# Designing a nanobody against a DUF7352 protein

The target is a DUF7352 domain-containing protein from a Candidatus Pacearchaeota archaeon.

Target sequence: MTTIWKFPVNISDTLTIMMPKGARILTVDTQREQPCLWAVIDEDAPLVLREFVVRGTGHDLADIDDLAYVGTFQTQQGHLIWHLFERRIITLHDVDSGGSDDGDVKVGLTA

Starting nanobody, numbered sequentially along the chain: QVQLQESGGGLVQAGGSLRLSCAASGRTEFLNYMGWFRQAPGKEREFVATINLLDGSTYYTDSVKGRFTISRDNAKNTVYLQMNSLKPDDTAVYYCAASPALLDDVSRPRDYKYWGQGTQVTVSS

Structure prediction before any mutation:
């Protein structure tokens, strides 16, 4: 079944969140001083790890090309402003076709 | 992947006590709630108690407040339900349940991803 779940977001340079596979992130916001991420999920999907970073306004973003923006949230009653990004996965091109596509795509490799 | 195993069920006289245990194994570090539901014959599965693994807050259905206590041993990834002053109406299969989500309504079975196989508690009058 498809529904919306909420996950805690810890303010850290990097964090991982275990989410149902294929989860579609809706937003990040703060609920009573707890930063949370809401996502559309499939209750039957297996859980996978997804990698995020949190950056404050004015913090270094040298790695921005590896990040996809999720949202901005506030803590300490608006005195601290944070930005949540998800780390992009580099997808290897399909070598069976012999093609060489240079677009940014998610990595689809399984272990 | 998380697996839950209950233990501690049995037969007890009214007014007696039992302690249920639920051992979690696998990727337990990502769980946010662990708790207990129960199902009596011919009834829907109902919420009993749960604990927020982040802050330790506990939640109980009204009919068990003051009689049941939920607790956690973080070192063993085990959750306990101490059941005191048991009544015949407490007779049910008790299920351990766990969720990787933060819950606003802790009482909905659908929001718990992982379930144990259940343990029978029978309270005789």
């Amino acid at each position: 079944m498809t529904t919306i779940w909420k996950f805690p977001v810890n303010i850290s340079d990097t964090l991982t969140i275990m989410m149902p596979k294929g989860a579609r992130i809706l937003t990040v916001d703060t609920q009573r001083e707890q930063p949370c991420l809401w996502a559309v999920i499939d209750e039957d999907a297996p859980l996978v790890l997804r990698e995020f970073v949190v950056r404050g306004t004015g913090h270094d973003l040298a790695d921005i090309d590896d990040l996809a923006y999720v949202g901005t949230f506030q803590t300490q009653q608006g005195h601290l402003i944070w930005h949540l990004f998800e780390r992009r996965i580099i997808t290897l091109h399909d070598v069976d076709s012999g093609g060489s596509d240079d677009g940014d795509v998610k990595v689809g490799l399984t272990a | 992947q998380v697996q839950l195993q209950e233990s501690g069920g049995g037969l007890v006289q009214a007014g007696g006590s039992l302690r249920l245990s639920c051992a979690a194994s696998g990727r337990t570090e990502f769980l946010n709630y662990m708790g207990w539901f129960r199902q009596a014959p011919g009834k829907e599965r109902e919420f009993v108690a749960t604990i927020n693994l982040l802050d330790g807050s506990t939640y109980y259905t009204d009919s068990v407040k003051g009689r049941f206590t939920i607790s956690r041993d973080n070192a063993k990834n085990t959750v306990y339900l101490q059941m005191n002053s048991l009544k015949p109406d407490d007779t049910a299969v008790y299920y351990c349940a766990a969720s990787p989500a933060l819950l606003d309504d802790v009482s909905r079975p659908r929001d718990y991803k992982y379930w144990g196989q259940g343990t029978q508690v029978t309270v005789s009058s």

All structures and binding effects here are computational predictions, not experimental measurements.

## The CDR3 loop

Problem 1. Is it true that L102E, in the binder's CDR3, would leave predicted binding unaffected?

Solution. No, binding is predicted to drop. The edit swaps a hydrophobic leucine for an acid, but neither version has a reliable pose from which to read contacts. The starting sequence remains the working design.

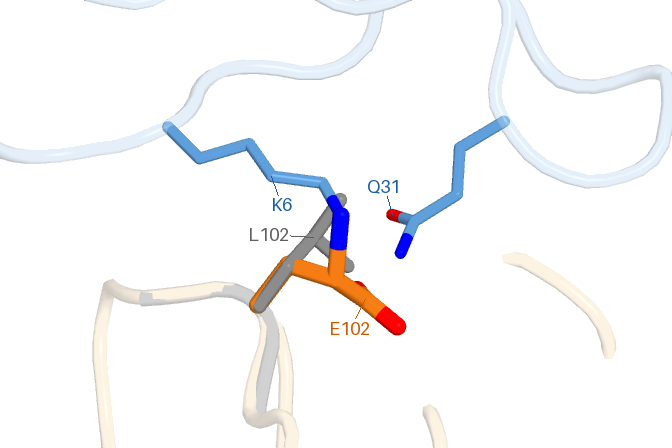
L102E near target K6 and Q31, with the old binder laid onto the new pose, the old side chain gray, the new one orange and target residues blue. In every panel, a dashed line is a polar contact in that particular model; the text goes by what most predictions agree on, which may be fewer bonds.

Problem 2. Would L102D likely compromise the binder's modelled hold on the target?

Solution. Yes, the predicted hold weakens, and leucine stays. The binder's placement is again uncertain, though losses with both acids suggest that negative charge suits this position poorly.

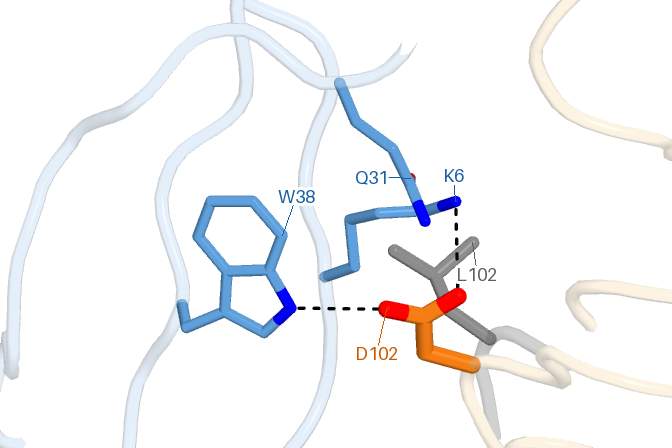
L102D near target K6, Q31 and W38, with the old binder laid onto the new pose.

Problem 3. Is R110T, further along CDR3, favourable or unfavourable for predicted binding?

Solution. Unfavourable, so arginine stays. A long, positive side chain becomes short and neutral, but neither version docks convincingly, so contacts cannot explain the loss.

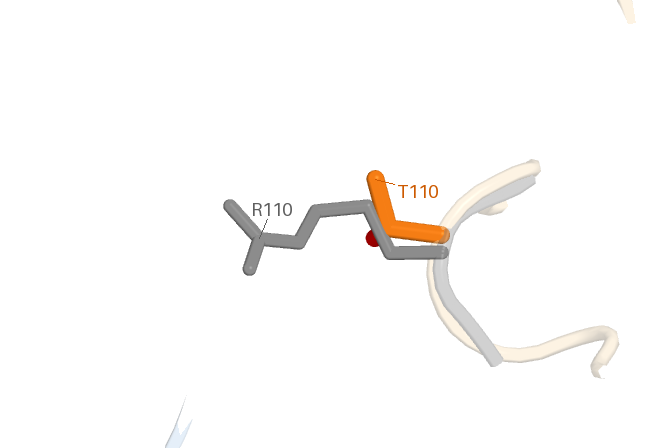
R110T, with the old binder laid onto the new pose and no target residue near enough to draw.

Problem 4. Is it true that P100K, in CDR3, would leave predicted binding unchanged?

Solution. No, binding is expected to fall. Flexible, charged lysine replaces rigid, nonpolar proline, with no dependable pose on either side to show why this hurts. The edit is dropped.

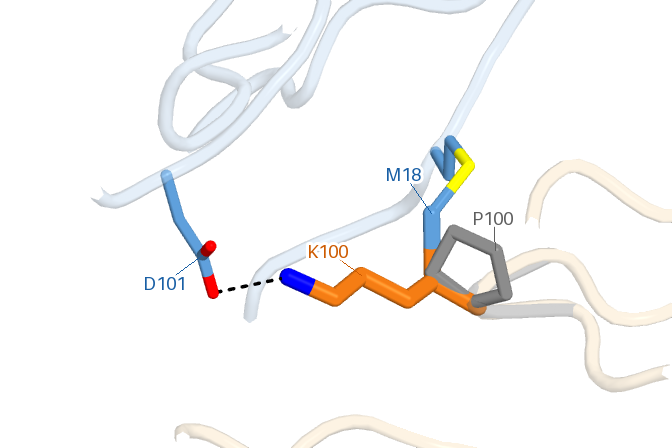
P100K near target M18 and D101, with the old binder laid onto the new pose.

## The CDR1 loop

Problem 5. Would F30Y+Y33L likely compromise the modelled hold?

Solution. Unlikely; the hold is predicted to tighten, and both edits enter the working design. The binder now adopts a definite pose. Its Y30 lies against target T16, M18 and L49, all in strands, and hydrogen-bonds to T16. Tyrosine's ring and hydroxyl plausibly suit this partly greasy, partly polar patch. Binder L33 makes no consistent target contact but could shape the loop, so neither edit can take sole credit.

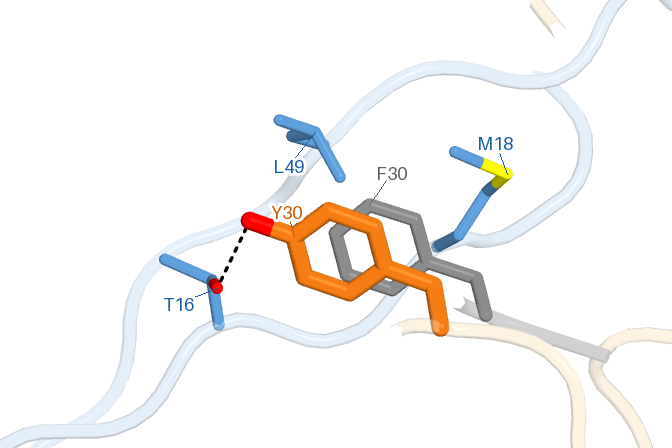
F30Y beside target T16, M18 and L49.

## CDR3 and CDR1 along the target's strands

Problem 6. Is L102Y favourable or unfavourable for predicted binding?

Solution. Strongly unfavourable. In the working design, L102 rests on target K6 and P8, and its backbone hydrogen-bonds to that of K6. With tyrosine, the pose becomes uncertain. Taken with the two acids, this suggests a preference for a nonpolar side chain of moderate size. Leucine is kept.

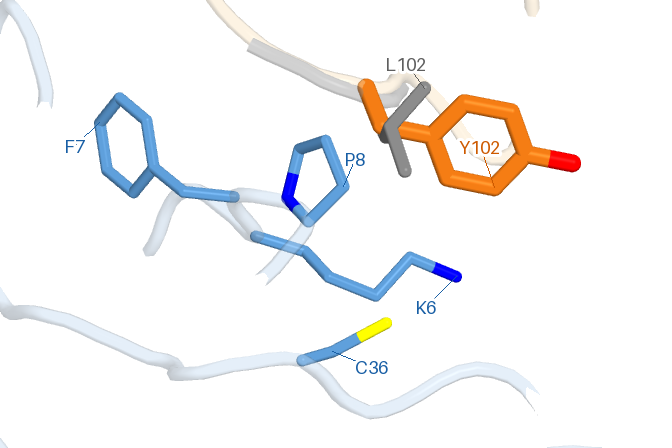
L102Y beside target K6, F7, P8 and C36.

Problem 7. Is it true that A101K, in CDR3, would leave predicted binding unaffected?

Solution. No, predicted binding drops sharply. Binder A101 sits against target W5, whereas the lysine variant finds no reliable placement. A long, charged chain may be hard to accommodate where a methyl group fits, and alanine stays.

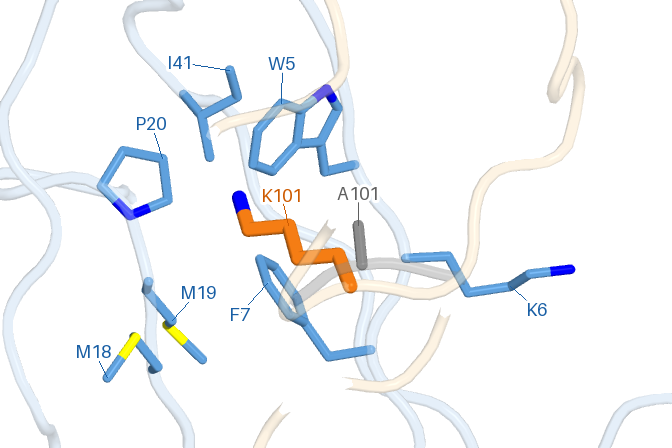
A101K laid onto the earlier design's pose, among target residues including W5, F7 and M18.

Problem 8. Would Y114R, at the end of CDR3, likely compromise the modelled hold?

Solution. Unlikely; the predicted hold stays about the same. Both side chains touch target L47, perhaps because arginine's hydrocarbon stem can stand in for the ring. Elsewhere, binder R110 stops packing against target E43. With no clear gain, the working design keeps Y114.

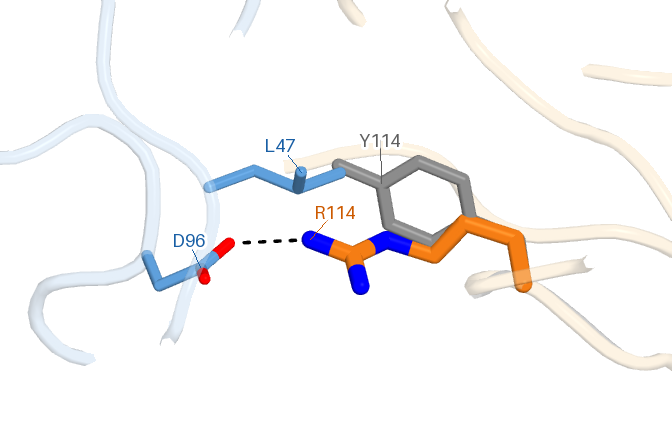
Y114R near target L47 and D96, with the old binder laid onto the new pose.

Problem 9. Is D104W, in CDR3, favourable or unfavourable for predicted binding?

Solution. Unfavourable. Binder D104 forms a salt bridge with target K6, which bulky, neutral tryptophan cannot do, and the variant has no settled pose. The missing charge pair is a likely cause, although size may contribute. Aspartate remains.

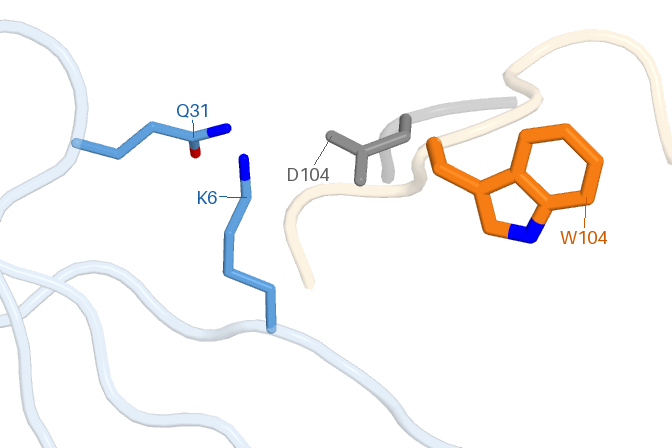
D104W beside target K6 and Q31.

Problem 10. Is it true that A101S would make no difference to predicted binding?

Solution. No, binding is computed to weaken. Serine adds only a hydroxyl to the methyl that meets target W5, yet the pose becomes unreliable. Together with the lysine trial, this suggests that the position needs to be both small and nonpolar. Alanine is retained.

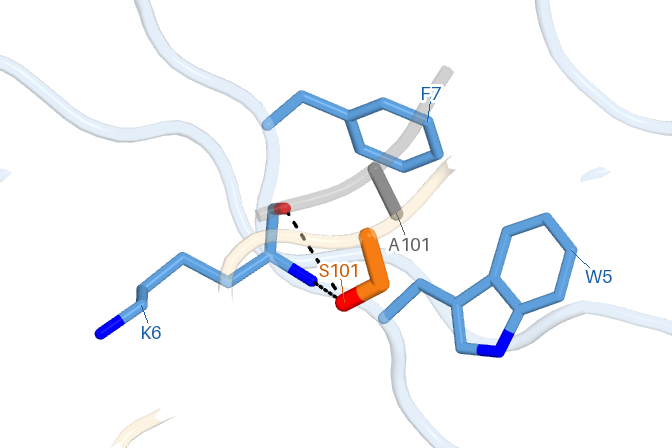
A101S beside target W5, K6 and F7.

Problem 11. Would Y30W+P100G likely compromise the modelled hold?

Solution. Yes, the predicted loss is large, and neither edit is kept. Beforehand, binder Y30 hydrogen-bonds to target T16, while binder P100 nestles against target W5, M18 and L47. Afterwards, no trustworthy pose remains. Tryptophan lacks tyrosine's hydroxyl, and glycine removes packing surface while loosening the backbone. Either edit, or both, could be responsible.

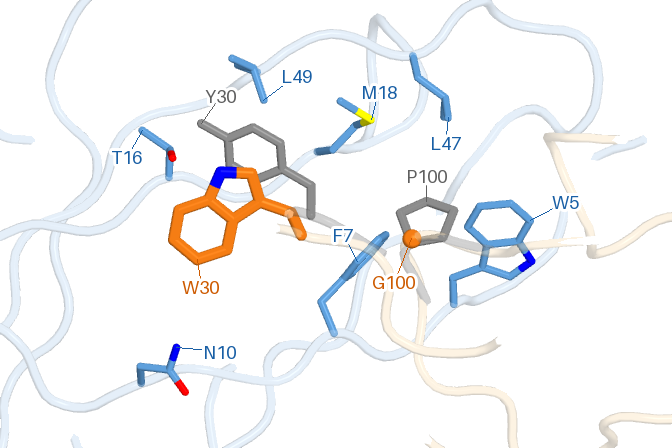
Y30W+P100G laid onto the earlier design's pose, near target residues including W5, T16, M18, L47 and L49.

Problem 12. Is P100V favourable or unfavourable for predicted binding?

Solution. Strongly favourable, and V100 joins the working design. Valine meets the same target residues as proline, W5, M18 and L47, so the contacts alone do not explain the gain. Its branched side chain may fill this hydrophobic patch better, or the backbone may relax without proline's ring. A need for nonpolar bulk would also fit the losses with lysine and with the pair containing glycine.

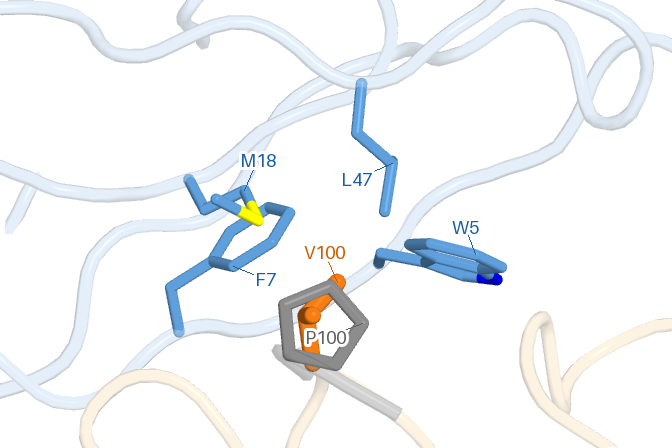
P100V beside target W5, F7, M18 and L47.

Problem 13. Is it true that L102P+Y114F would leave predicted binding unaffected?

Solution. No, predicted binding falls steeply, and the pair is discarded. Binder L102 had contacted target K6 and P8, and binder Y114 target L47; now the placement is uncertain. Proline lacks a backbone NH and restricts the chain, so it may disrupt the backbone hydrogen bond with K6. Phenylalanine removes only a hydroxyl, but the trial does not separate the two effects.

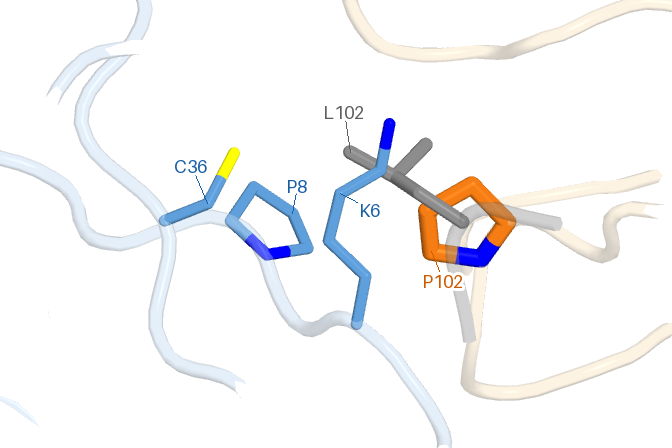
L102P beside target K6, P8 and C36.

## CDR3 and the target's acidic loop

Problem 14. Would R110Y+K113H likely compromise the modelled hold?

Solution. Yes, the hold is expected to loosen. Binder Y110 still touches target E43 and adds a hydrogen bond to D44, but arginine's salt bridge to E43 is gone. Binder H113 preserves lysine's packing against target W5 and L47 while losing its hydrogen bonds to the backbone of E43 and A45. Long, positive side chains seem to suit this acidic loop, though the loss cannot be assigned to either edit alone. R110 and K113 stay.

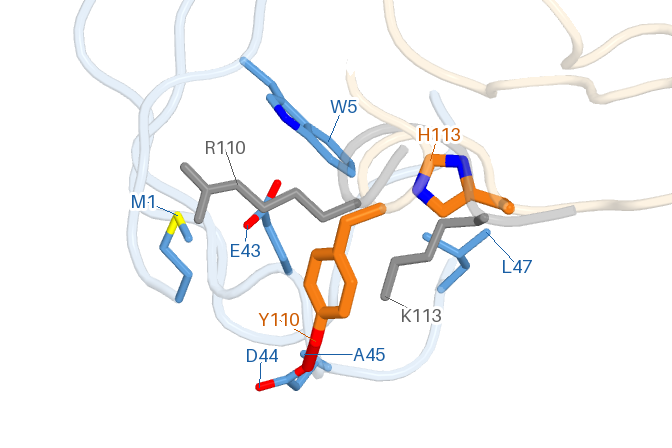
R110Y+K113H among target residues including W5, E43, D44, A45 and L47.

Problem 15. Is D111G favourable or unfavourable for predicted binding?

Solution. Favourable by a wide margin, so G111 enters the working design. Binder D111 leans on target W5 and hydrogen-bonds to it, but also puts negative charge close to target E43. Glycine only grazes W5, while binder A101 gains contact with target F7, and binder L103 with W5. Relief of repulsion and a resettled loop probably outweigh the lost hydrogen bond.

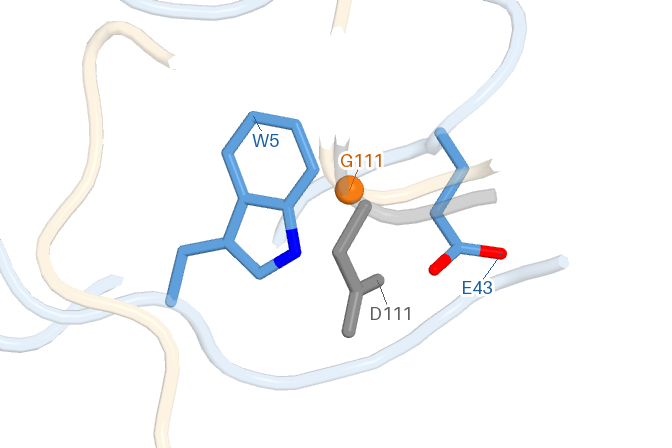
D111G beside target W5 and E43.

## The CDR1 and CDR2 side

Problem 16. Is it true that N32F+L54F would leave predicted binding unchanged?

Solution. No, binding is predicted to decline, and the working design stands. Binder positions 32 in CDR1 and 54 in CDR2 touch target P8 before and after, and F54 also reaches target Q34. However, binder D104 loses its salt bridge to target K6. The added bulk may shift the binder enough to break that pair, with neither ring singled out.

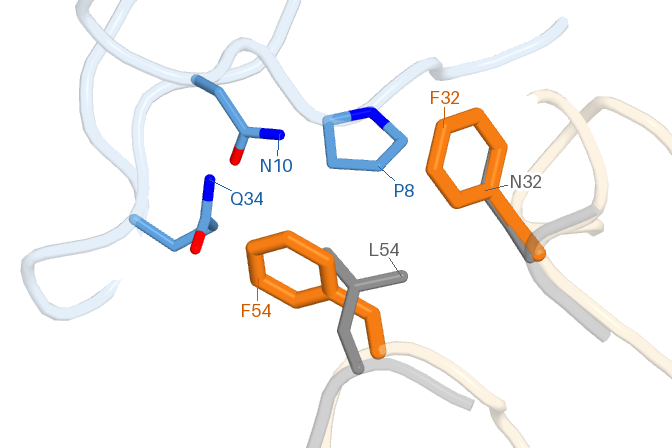
N32F+L54F beside target P8, N10 and Q34.

## The interface as a whole

The best design carries F30Y+Y33L+P100V+D111G. It has a confidently modelled interface and is predicted to bind far better than the starting nanobody.

Final sequence: QVQLQESGGGLVQAGGSLRLSCAASGRTEYLNLMGWFRQAPGKEREFVATINLLDGSTYYTDSVKGRFTISRDNAKNTVYLQMNSLKPDDTAVYYCAASVALLDDVSRPRGYKYWGQGTQVTVSS

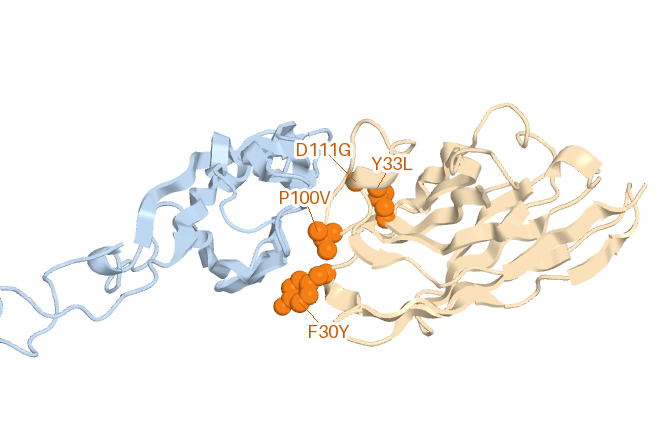
The final complex, with the target pale blue, the binder pale orange and side chains that differ from the start as orange spheres.

The predictions favour a binder that lays a nonpolar stretch of CDR3 against the target's strands. Branched V100 meets target M18 and L47, small A101 meets W5 and F7, and L103 meets W5. Binder L102 covers target K6 and P8 and makes a backbone hydrogen bond with K6. Beyond this stretch, binder Y30 offers a ring and a hydrogen bond to the target's T16, M18 and L49 patch, while binder N32 and L54 adjoin target P8. Binder position 114 accepts tyrosine or arginine against target L47.

They also favour complementary charges: acidic D104 for target K6, basic R108 and R110 for target E43, with R110 also reaching D44, and K113 for that loop's backbone. At binder position 111, glycine is preferred to an acid near target E43.

The predictions argue against polar or charged residues at binder positions 100 to 102, and against giving up the salt bridge at 104. With less certainty, because these edits come in pairs, they also discourage tryptophan at 30, glycine at 100, proline at 102, phenylalanines at 32 and 54, and rings in place of the positive side chains at 110 and 113.